The target is an SDR family NAD(P)-dependent oxidoreductase.

Target sequence: MLPRQRGSLFFTGASGSLRGRANFAHFASAKAGLRNLAQSLAREFGPQGLHIAHFIIDGVIDGQMIRERFPEFVERMGADGALKPDAIAQTVFHIHQQHPSAWSHEVDLRPFKENW

Starting binder sequence: SRLERLVEEGELERLFSMLISDDVTVRIPEREGVVRLNINLGDRMDLLPRILERAFEVFAQAEPGEDRFVIINS

Predicted starting complex, target first:
Amino acid sequence: MLPRQRGSLFFTGASGSLRGRANFAHFASAKAGLRNLAQSLAREFGPQGLHIAHFIIDGVIDGQMIRERFPEFVERMGADGALKPDAIAQTVFHIHQQHPSAWSHEVDLRPFKENW
Amino acid sequence: SRLERLVEEGELERLFSMLISDDVTVRIPEREGVVRLNINLGDRMDLLPRILERAFEVFAQAEPGEDRFVIINS
């Protein structure tokens, strides 16, 4: 029997990390597959108390690697134009703490400056 | 702390540390009483079934009152 209280299994997909790839069909297939997997796991294990959610990261994450390797890219995005890792983590942890009567399943995270 | 024993199987830690990705790392604040596993898959979707199997073992080993939190980054 899976958890007696709760647990969370979250998936994140960074849609922007695939923009430069030549094979759009591969990108679309991988993204659709992860989304479908998360939905299937939620249907099977959600009733057992496992919170499954899928986070779509719609933007560049302002992590240390990006700041070190591509500082001019971060500068061009401007203030808060890239996602802050701590801001992502706060949201993810908040979703983890949701009351079981009102779980989120799919959440888009994006900087306010990102075009729809 | 003692939550490290919840990943005491060195095989889980070795498998998870095989993740090779420079693209995305989601940093989750460490909280007391929460077991957190942050796994960077990158393009290695072929590893996902094995990683899921191990993640479910982590959930199955939870003691009452323990909070389990696994993130798989793709």
């Amino acid at each position: 029997m899976l958890p007696r209280q709760r647990g969370s299994l979250f998936f994140t997909g960074a849609s922007g990390s695939l923009r430069g790839r030549a094979n759009f069909a591969h990108f679309a297939s991988a993204k659709a597959g992860l989304r479908n997997l998360a939905q299937s796991l939620a249907r099977e294990f959600g009733p057992q108390g496992l919170h499954i959610a899928h986070f779509i990261i719609d933007g560049v994450i302002d992590g240390q690697m990006i700041r070190e390797r591509f500082p001019e890219f971060v500068e061009r995005m401007g203030a808060d134009g890239a996602l802050k890792p701590d801001a992502i983590a706060q949201t993810v942890f908040h979703i983890h703490q949701q009351h079981p009567s009102a779980w989120s399943h799919e959440v888009d995270l994006r900087p306010f400056k990102e075009n729809w | 702390s003692r939550l490290e024993r919840l990943v005491e199987e060195g095989e889980l830690e070795r498998l998870f540390s095989m993740l090779i990705s420079d693209d995305v790392t989601v940093r989750i604040p460490e909280r007391e009483g929460v077991v957190r596993l942050n796994i960077n898959l990158g393009d290695r979707m072929d590893l996902l079934p094995r990683i899921l199997e191990r993640a479910f073992e982590v959930f199955a080993q939870a003691e009452p009152g323990e909070d389990r939190f696994v993130i798989i980054n793709s």

All structures and effects on binding described here are computed predictions, presumably reasonable but not measured.

The first variant substitutes R to A at position 27, in the binder's first strand, and predicted affinity is essentially unchanged. Neither arginine nor alanine keeps up any contact with the target, so the long, charged side chain appears to contribute little to the interface. The starting design remains the current lead.

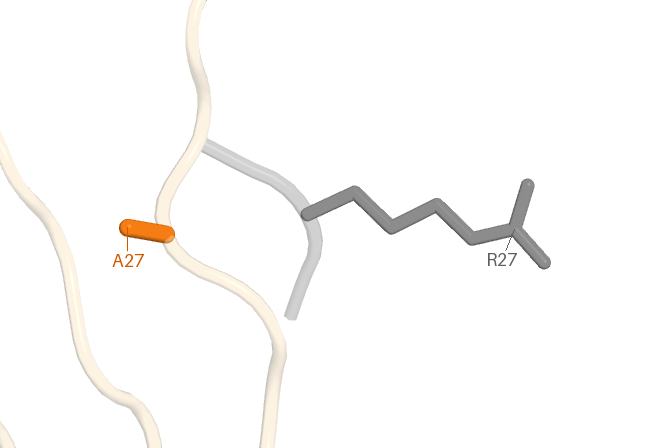
R to A at position 27, with the old binder laid onto the new pose, the old side chain gray and the new one orange; target residues, blue in close-ups, are too distant to be drawn here. These views use one predicted model apiece and draw its polar contacts as dashes; the text counts only contacts that most of the models share.

Substituting R to D at position 14, in the binder's second helix, also leaves predicted affinity about where it was. The charge is reversed, but at a position that does not engage the target with either residue. Elsewhere, binder F69 loses its contact with target S8 at no evident cost. The substitution is not kept.

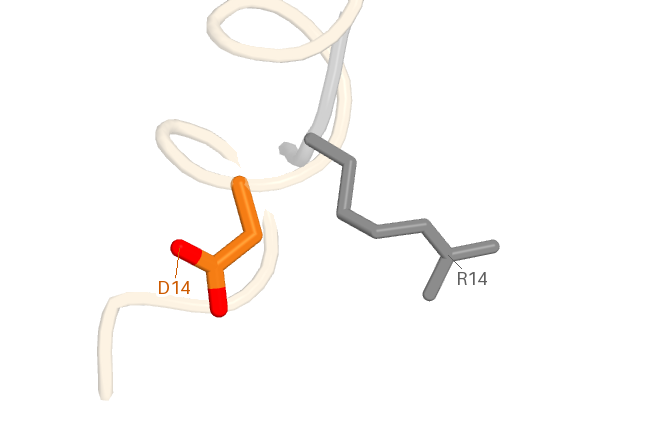
R to D at position 14, with the old binder laid onto the new pose and no target residue near enough to draw.

With R to V at position 68, in the binder's third strand, predicted affinity increases. Both residues form a backbone hydrogen bond with target S8, part of the pairing that joins this binder strand to a strand of the target. No contact is gained, and binder F69 again loses touch with target S8, so the contacts alone do not explain the result. One plausible reading is that valine, whose β-branched side chain favors an extended backbone, helps hold the strand in the shape needed for pairing. This variant becomes the current lead.

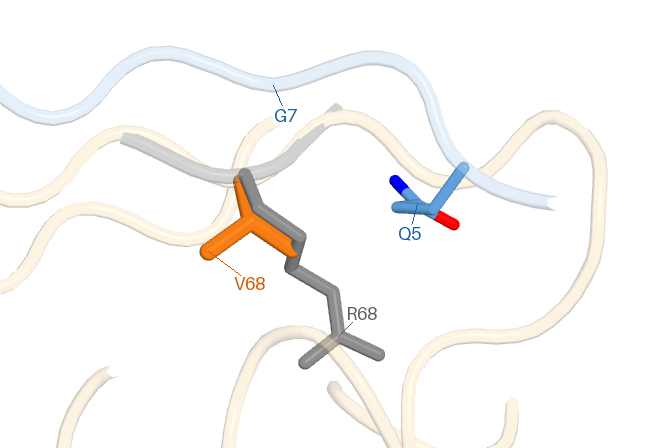
R to V at position 68, beside target Q5 and G7.

Further along the same strand, V to Q at position 70 decreases predicted affinity. The backbone hydrogen bonds to target S8 and F10 survive, but glutamine gives up the contact that valine makes with target L9. A new hydrogen bond involving the backbone, between binder F59 and target Q5, does not make up the difference. A flexible, polar side chain is probably a poor neighbor for this leucine, and V70 is retained.

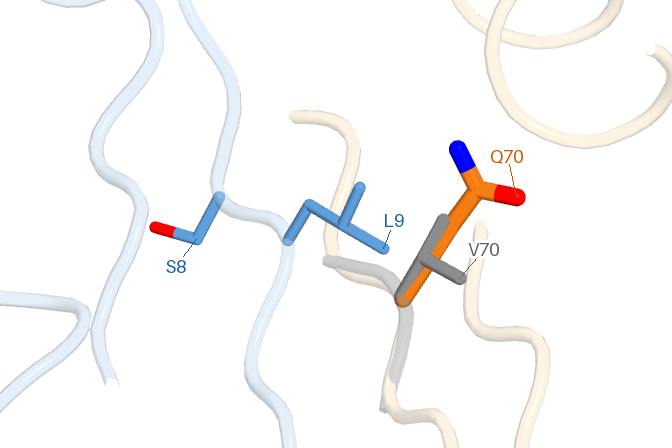
V to Q at position 70, with target S8 and L9.

The substitution D to S at position 67, near the start of the third strand, has no appreciable effect on predicted affinity. Aspartate both rests against target H96 and hydrogen bonds to it, whereas serine keeps only the hydrogen bond. In this background, a small polar side chain seems sufficient even without a negative charge. The current lead keeps D67.

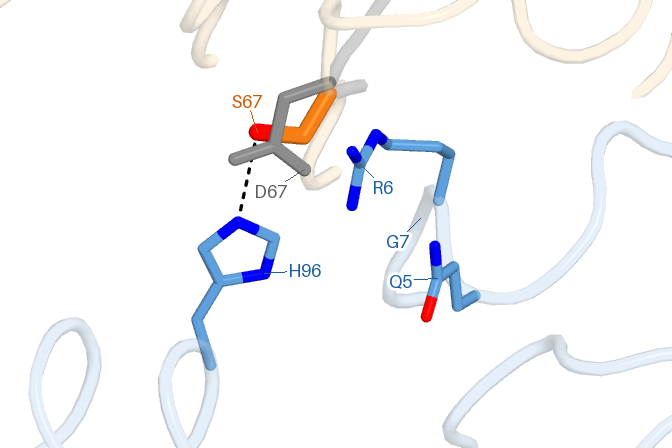
D to S at position 67, among target Q5, R6, G7 and H96.

Predicted affinity decreases with F to N at position 59, in the binder's third helix. The phenylalanine ring lies across G7, S8 and L9 of the target strand and reaches L50 in a target loop. Asparagine only grazes target Q5, R6, G7 and L50. Because glycine has no side chain, the surface at G7 leaves room for a broad ring, and a short amide presumably cannot cover it or shield the neighboring leucines. F59 stays.

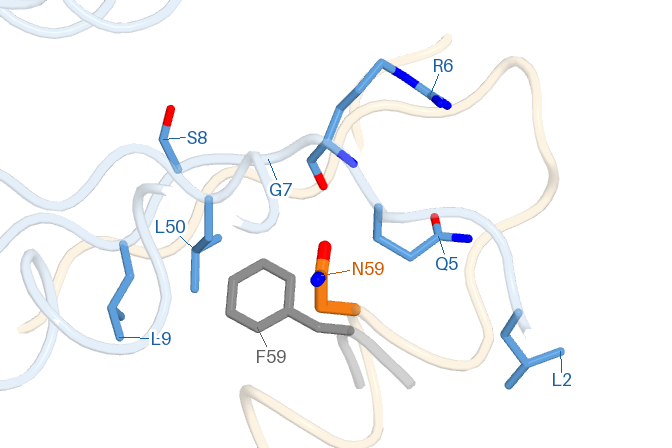
F to N at position 59, with target residues including G7, S8, L9 and L50.

For P to G at position 64, in the binder loop that precedes the third strand, predicted affinity holds steady. Either residue makes only glancing contact with target Q5, while elsewhere binder F69 regains its contact with target S8. Proline restricts the backbone and glycine frees it, so their near equivalence suggests that rigidity at this point matters little. The substitution is not carried forward.

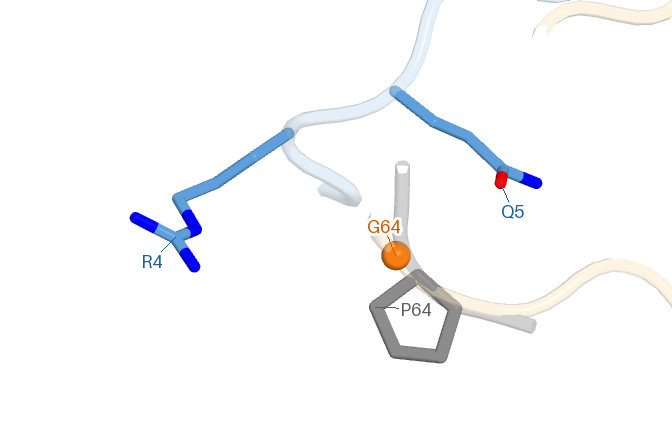
P to G at position 64, near target R4 and Q5.

A variant with I to V at position 72, toward the end of the third strand, shows a decrease in predicted affinity. Isoleucine touches both L9 and F11 of the target. Valine, shorter by a single carbon, keeps F11 and the backbone hydrogen bonds to target F10 and T12 but no longer reaches L9. The binder also shifts on the target, and its I28 comes against target F93. As both side chains suit a strand, the loss more likely reflects reach than backbone preference. The current lead retains I72.

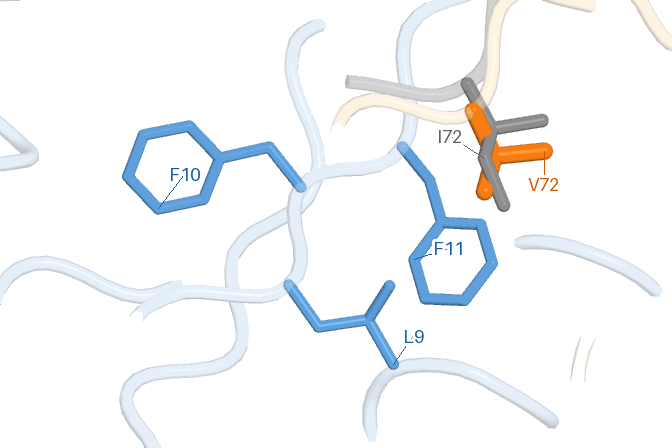
I to V at position 72, against target L9, F10 and F11.

When the third strand carries F to L at position 69, predicted affinity increases. Phenylalanine contacts target F10 together with V92, F93 and H96 of a target helix. Leucine keeps F10 and H96, lets go of V92 and F93, and picks up target S8. It may be that a smaller, more adaptable hydrophobic side chain settles more easily between the target's strand and helix than a rigid ring does. L69 joins V68 in the current lead.

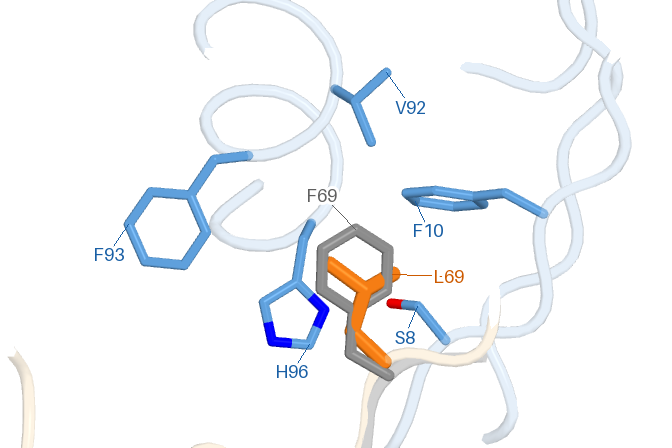
F to L at position 69, surrounded by target S8, F10, V92, F93 and H96.

In the third helix, L to F at position 52 decreases predicted affinity. Leucine in the current lead contacts target F11, and phenylalanine extends this to L37 and L41 on a target helix. The added contacts do not account for the decrease, although the ring may be too bulky to fit comfortably among these residues. Touching more of the target is evidently no guarantee of a better prediction, and L52 is kept.

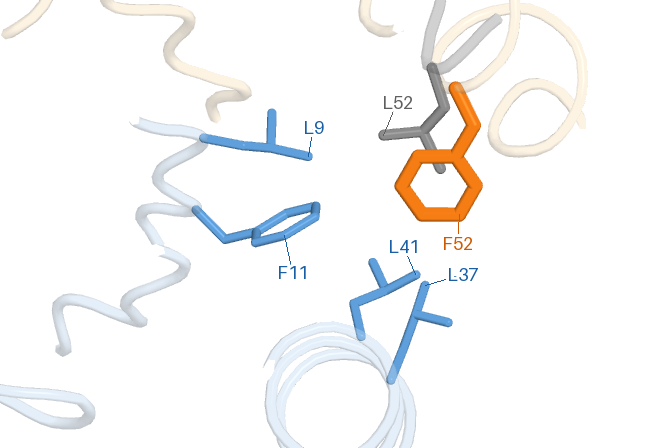
L to F at position 52, with target L9, F11, L37 and L41.

The substitution D to L at position 67 brings a large decrease in predicted affinity. Aspartate in the current lead sits against target H96, whereas leucine makes only marginal contact with that histidine and with target R6. Both neighbors are polar, and arginine is positively charged, so a bulkier hydrocarbon side chain probably has little to offer them. This would fit the earlier tolerance of serine. The variant is set aside.

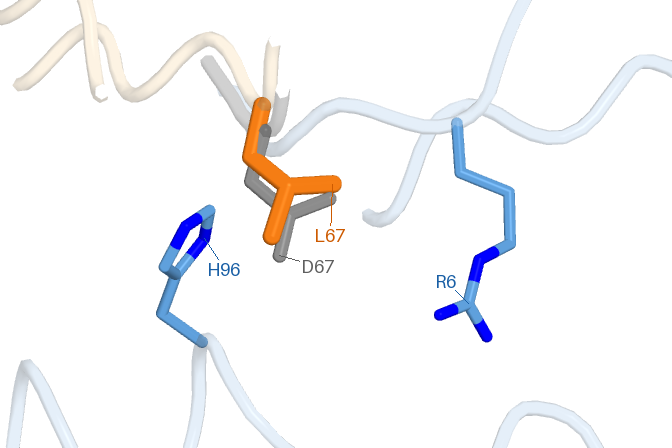
D to L at position 67, near target R6 and H96.

Predicted affinity is much the same after I to A at position 28, in a binder loop. Isoleucine leans on target F93 in the current lead, and alanine has no lasting contact with the target. That this hydrophobic contact can be removed so cheaply suggests it is peripheral. The current lead keeps I28.

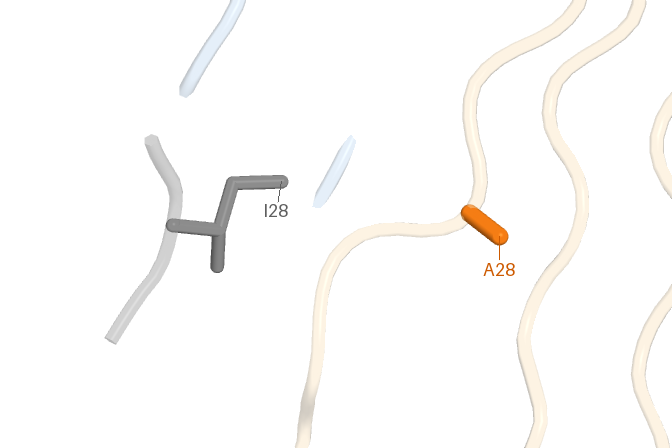
I to A at position 28, with the old binder laid onto the new pose and no target residue within drawing distance.

With D to N at position 67, predicted affinity decreases. Asparagine stays against target H96 and adds hydrogen bonding to it, partly through the backbone, so the contacts offer no explanation. Losing the negative charge near target R6 could matter, but uncharged serine was tolerated, albeit before L69 was introduced. Charge alone is therefore an incomplete account, and side-chain size or the surrounding sequence may also count. D67 remains in place.

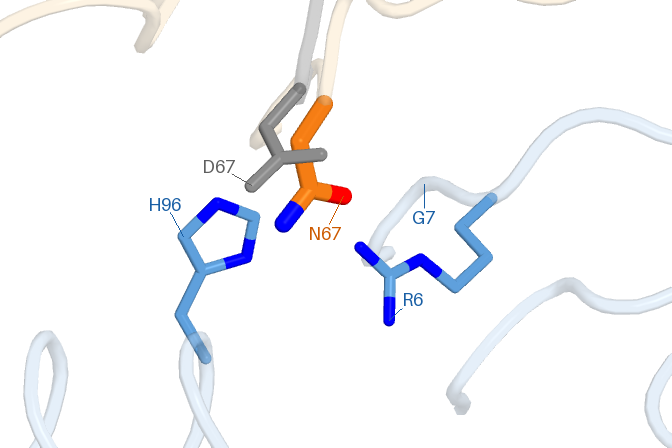
D to N at position 67, with target R6, G7 and H96.

Substituting L to V at position 69 makes no clear difference to predicted affinity. Valine loses the contact with target S8 but preserves those with F10 and H96. Taken with the result for phenylalanine, this suggests that the site prefers a modest aliphatic side chain without being particular about its branching. The current lead continues with L69.

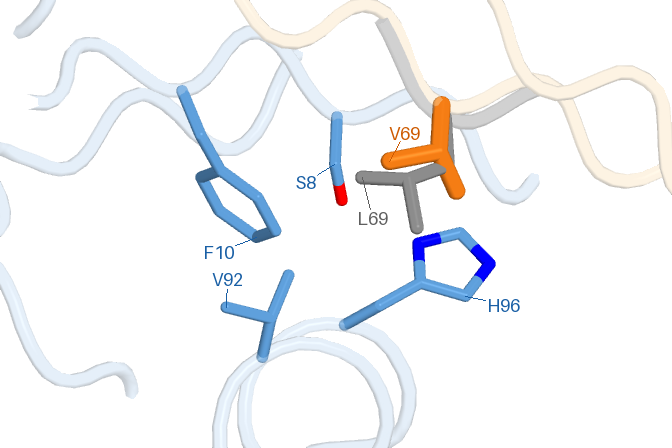
L to V at position 69, among target S8, F10, V92 and H96.

At the end of the third strand, N to S at position 73 increases predicted affinity. Both side chains hydrogen bond to target T12, so the gain is not apparent from the contacts. The shorter serine may make that bond with better geometry or with less loss of side-chain freedom. S73 is carried forward alongside V68 and L69.

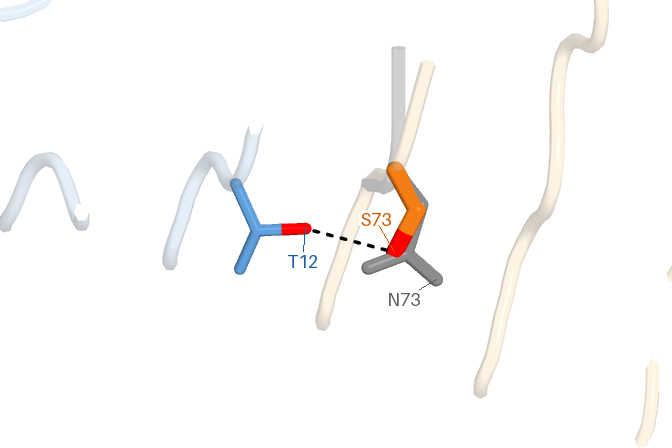
N to S at position 73, next to target T12.

Predicted affinity decreases sharply with V to A at position 70. Alanine maintains the backbone hydrogen bonds to target S8 and F10, but its methyl group no longer meets target L9, and the binder moves from its previous placement. As with glutamine, backbone pairing alone appears insufficient. Alanine also favors strands less than valine does, which may add to the cost. The current lead keeps V70.

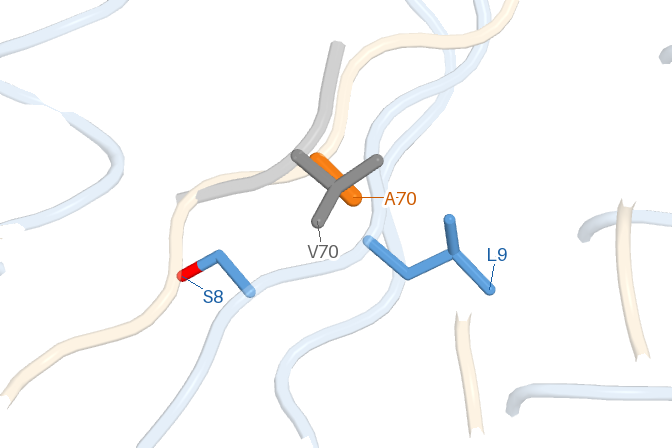
V to A at position 70, beside target S8 and L9.

A variant carrying R to V at position 36, in the binder's second strand, shows an increase in predicted affinity. Arginine has no persistent contact with the target, whereas valine lies against target F93. A compact nonpolar side chain is a natural partner for that aromatic ring, and it may also steady the binder's own strand. V36 is added to the current lead.

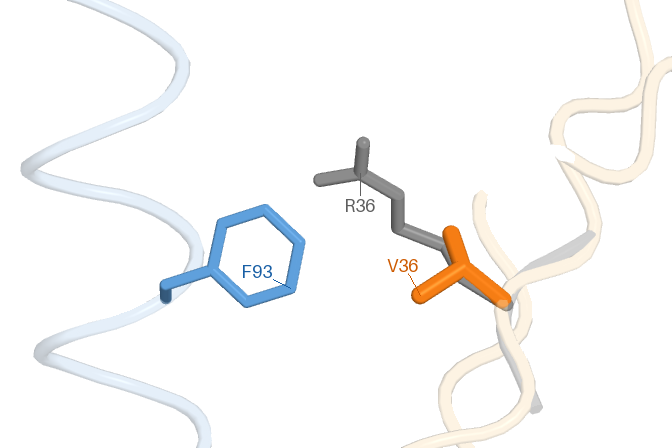
R to V at position 36, with target F93.

The substitution V to Y at position 70 greatly decreases predicted affinity. Tyrosine preserves both the backbone hydrogen bonds to target S8 and F10 and the contact with target L9. The losses appear elsewhere, as binder F59 parts from target S8 and L9 and binder S73 loses its hydrogen bond to target T12. The large ring probably crowds the space shared with F59 and disturbs the strand. Together with glutamine and alanine, this points to a site that needs a hydrophobic side chain of about valine's size, and V70 is retained.

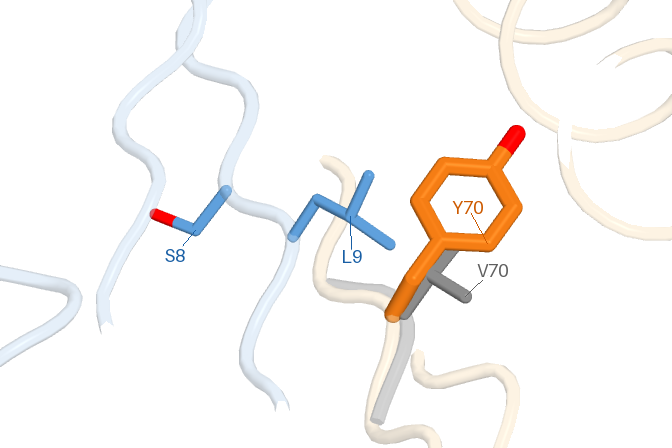
V to Y at position 70, alongside target S8 and L9.

With G to L at position 65, in the loop before the third strand, predicted affinity is effectively unchanged. Glycine forms a backbone hydrogen bond with target R4, while leucine merely brushes target R4, Q5 and R6. This edge of the interface seems permissive, as it did at position 64. The substitution is not adopted.

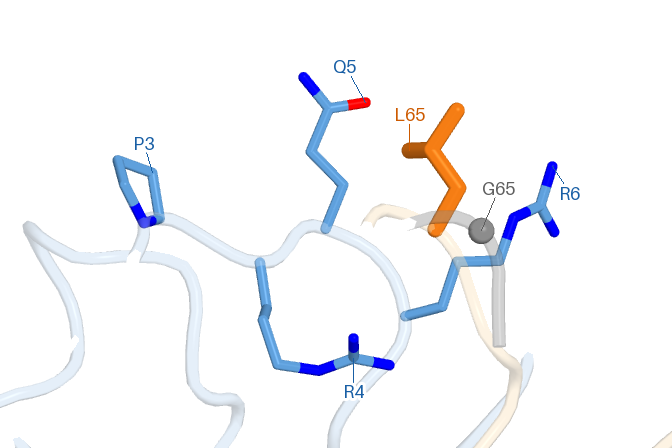
G to L at position 65, near target P3, R4, Q5 and R6.

The best design of the series combines R to V at position 36, R to V at position 68, F to L at position 69 and N to S at position 73. Its predicted affinity is far higher than that of the starting design, and its interface is modelled with confidence.

Final binder sequence: SRLERLVEEGELERLFSMLISDDVTVRIPEREGVVVLNINLGDRMDLLPRILERAFEVFAQAEPGEDVLVIISS

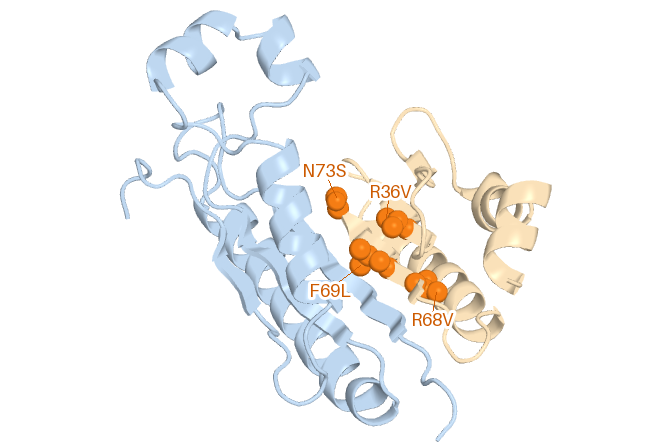
The whole final complex, with the target pale blue, the binder pale orange and the side chains that differ from the start shown as orange spheres.

The predictions favor a binder that pairs a strand with target residues R6 to T12, through the backbone of binder positions 68, 70, 72 and 74, and supports that pairing with closely fitted hydrophobic side chains. On one face, valine is preferred to arginine at position 68, V70 meets target L9, and I72 spans target L9 and F11. The binder's third helix covers the adjoining surface, with the ring of F59 over target G7 to L9 and L50, and with L52 against target F11 and L41. Binder L48 and F56 also contact this hydrophobic patch, although no variant tests them.

On the other face, the predictions favor leucine or valine at position 69, against target F10 and H96, and valine at position 36, against target F93. Small polar residues suit the ends of the pairing strand, namely aspartate at position 67 beside target R6 and H96, where serine is tolerated in an earlier lead, and serine at position 73 beside target T12. Binder positions 14, 27, 28, 64 and 65 are indifferent to the substitutions tried. The largest predicted penalties come from a much smaller or much larger side chain at position 70 and from leucine at position 67. The predictions also disfavor glutamine at position 70, asparagine at position 59 or 67, shortening of I72, and phenylalanine in place of leucine at position 52 or 69.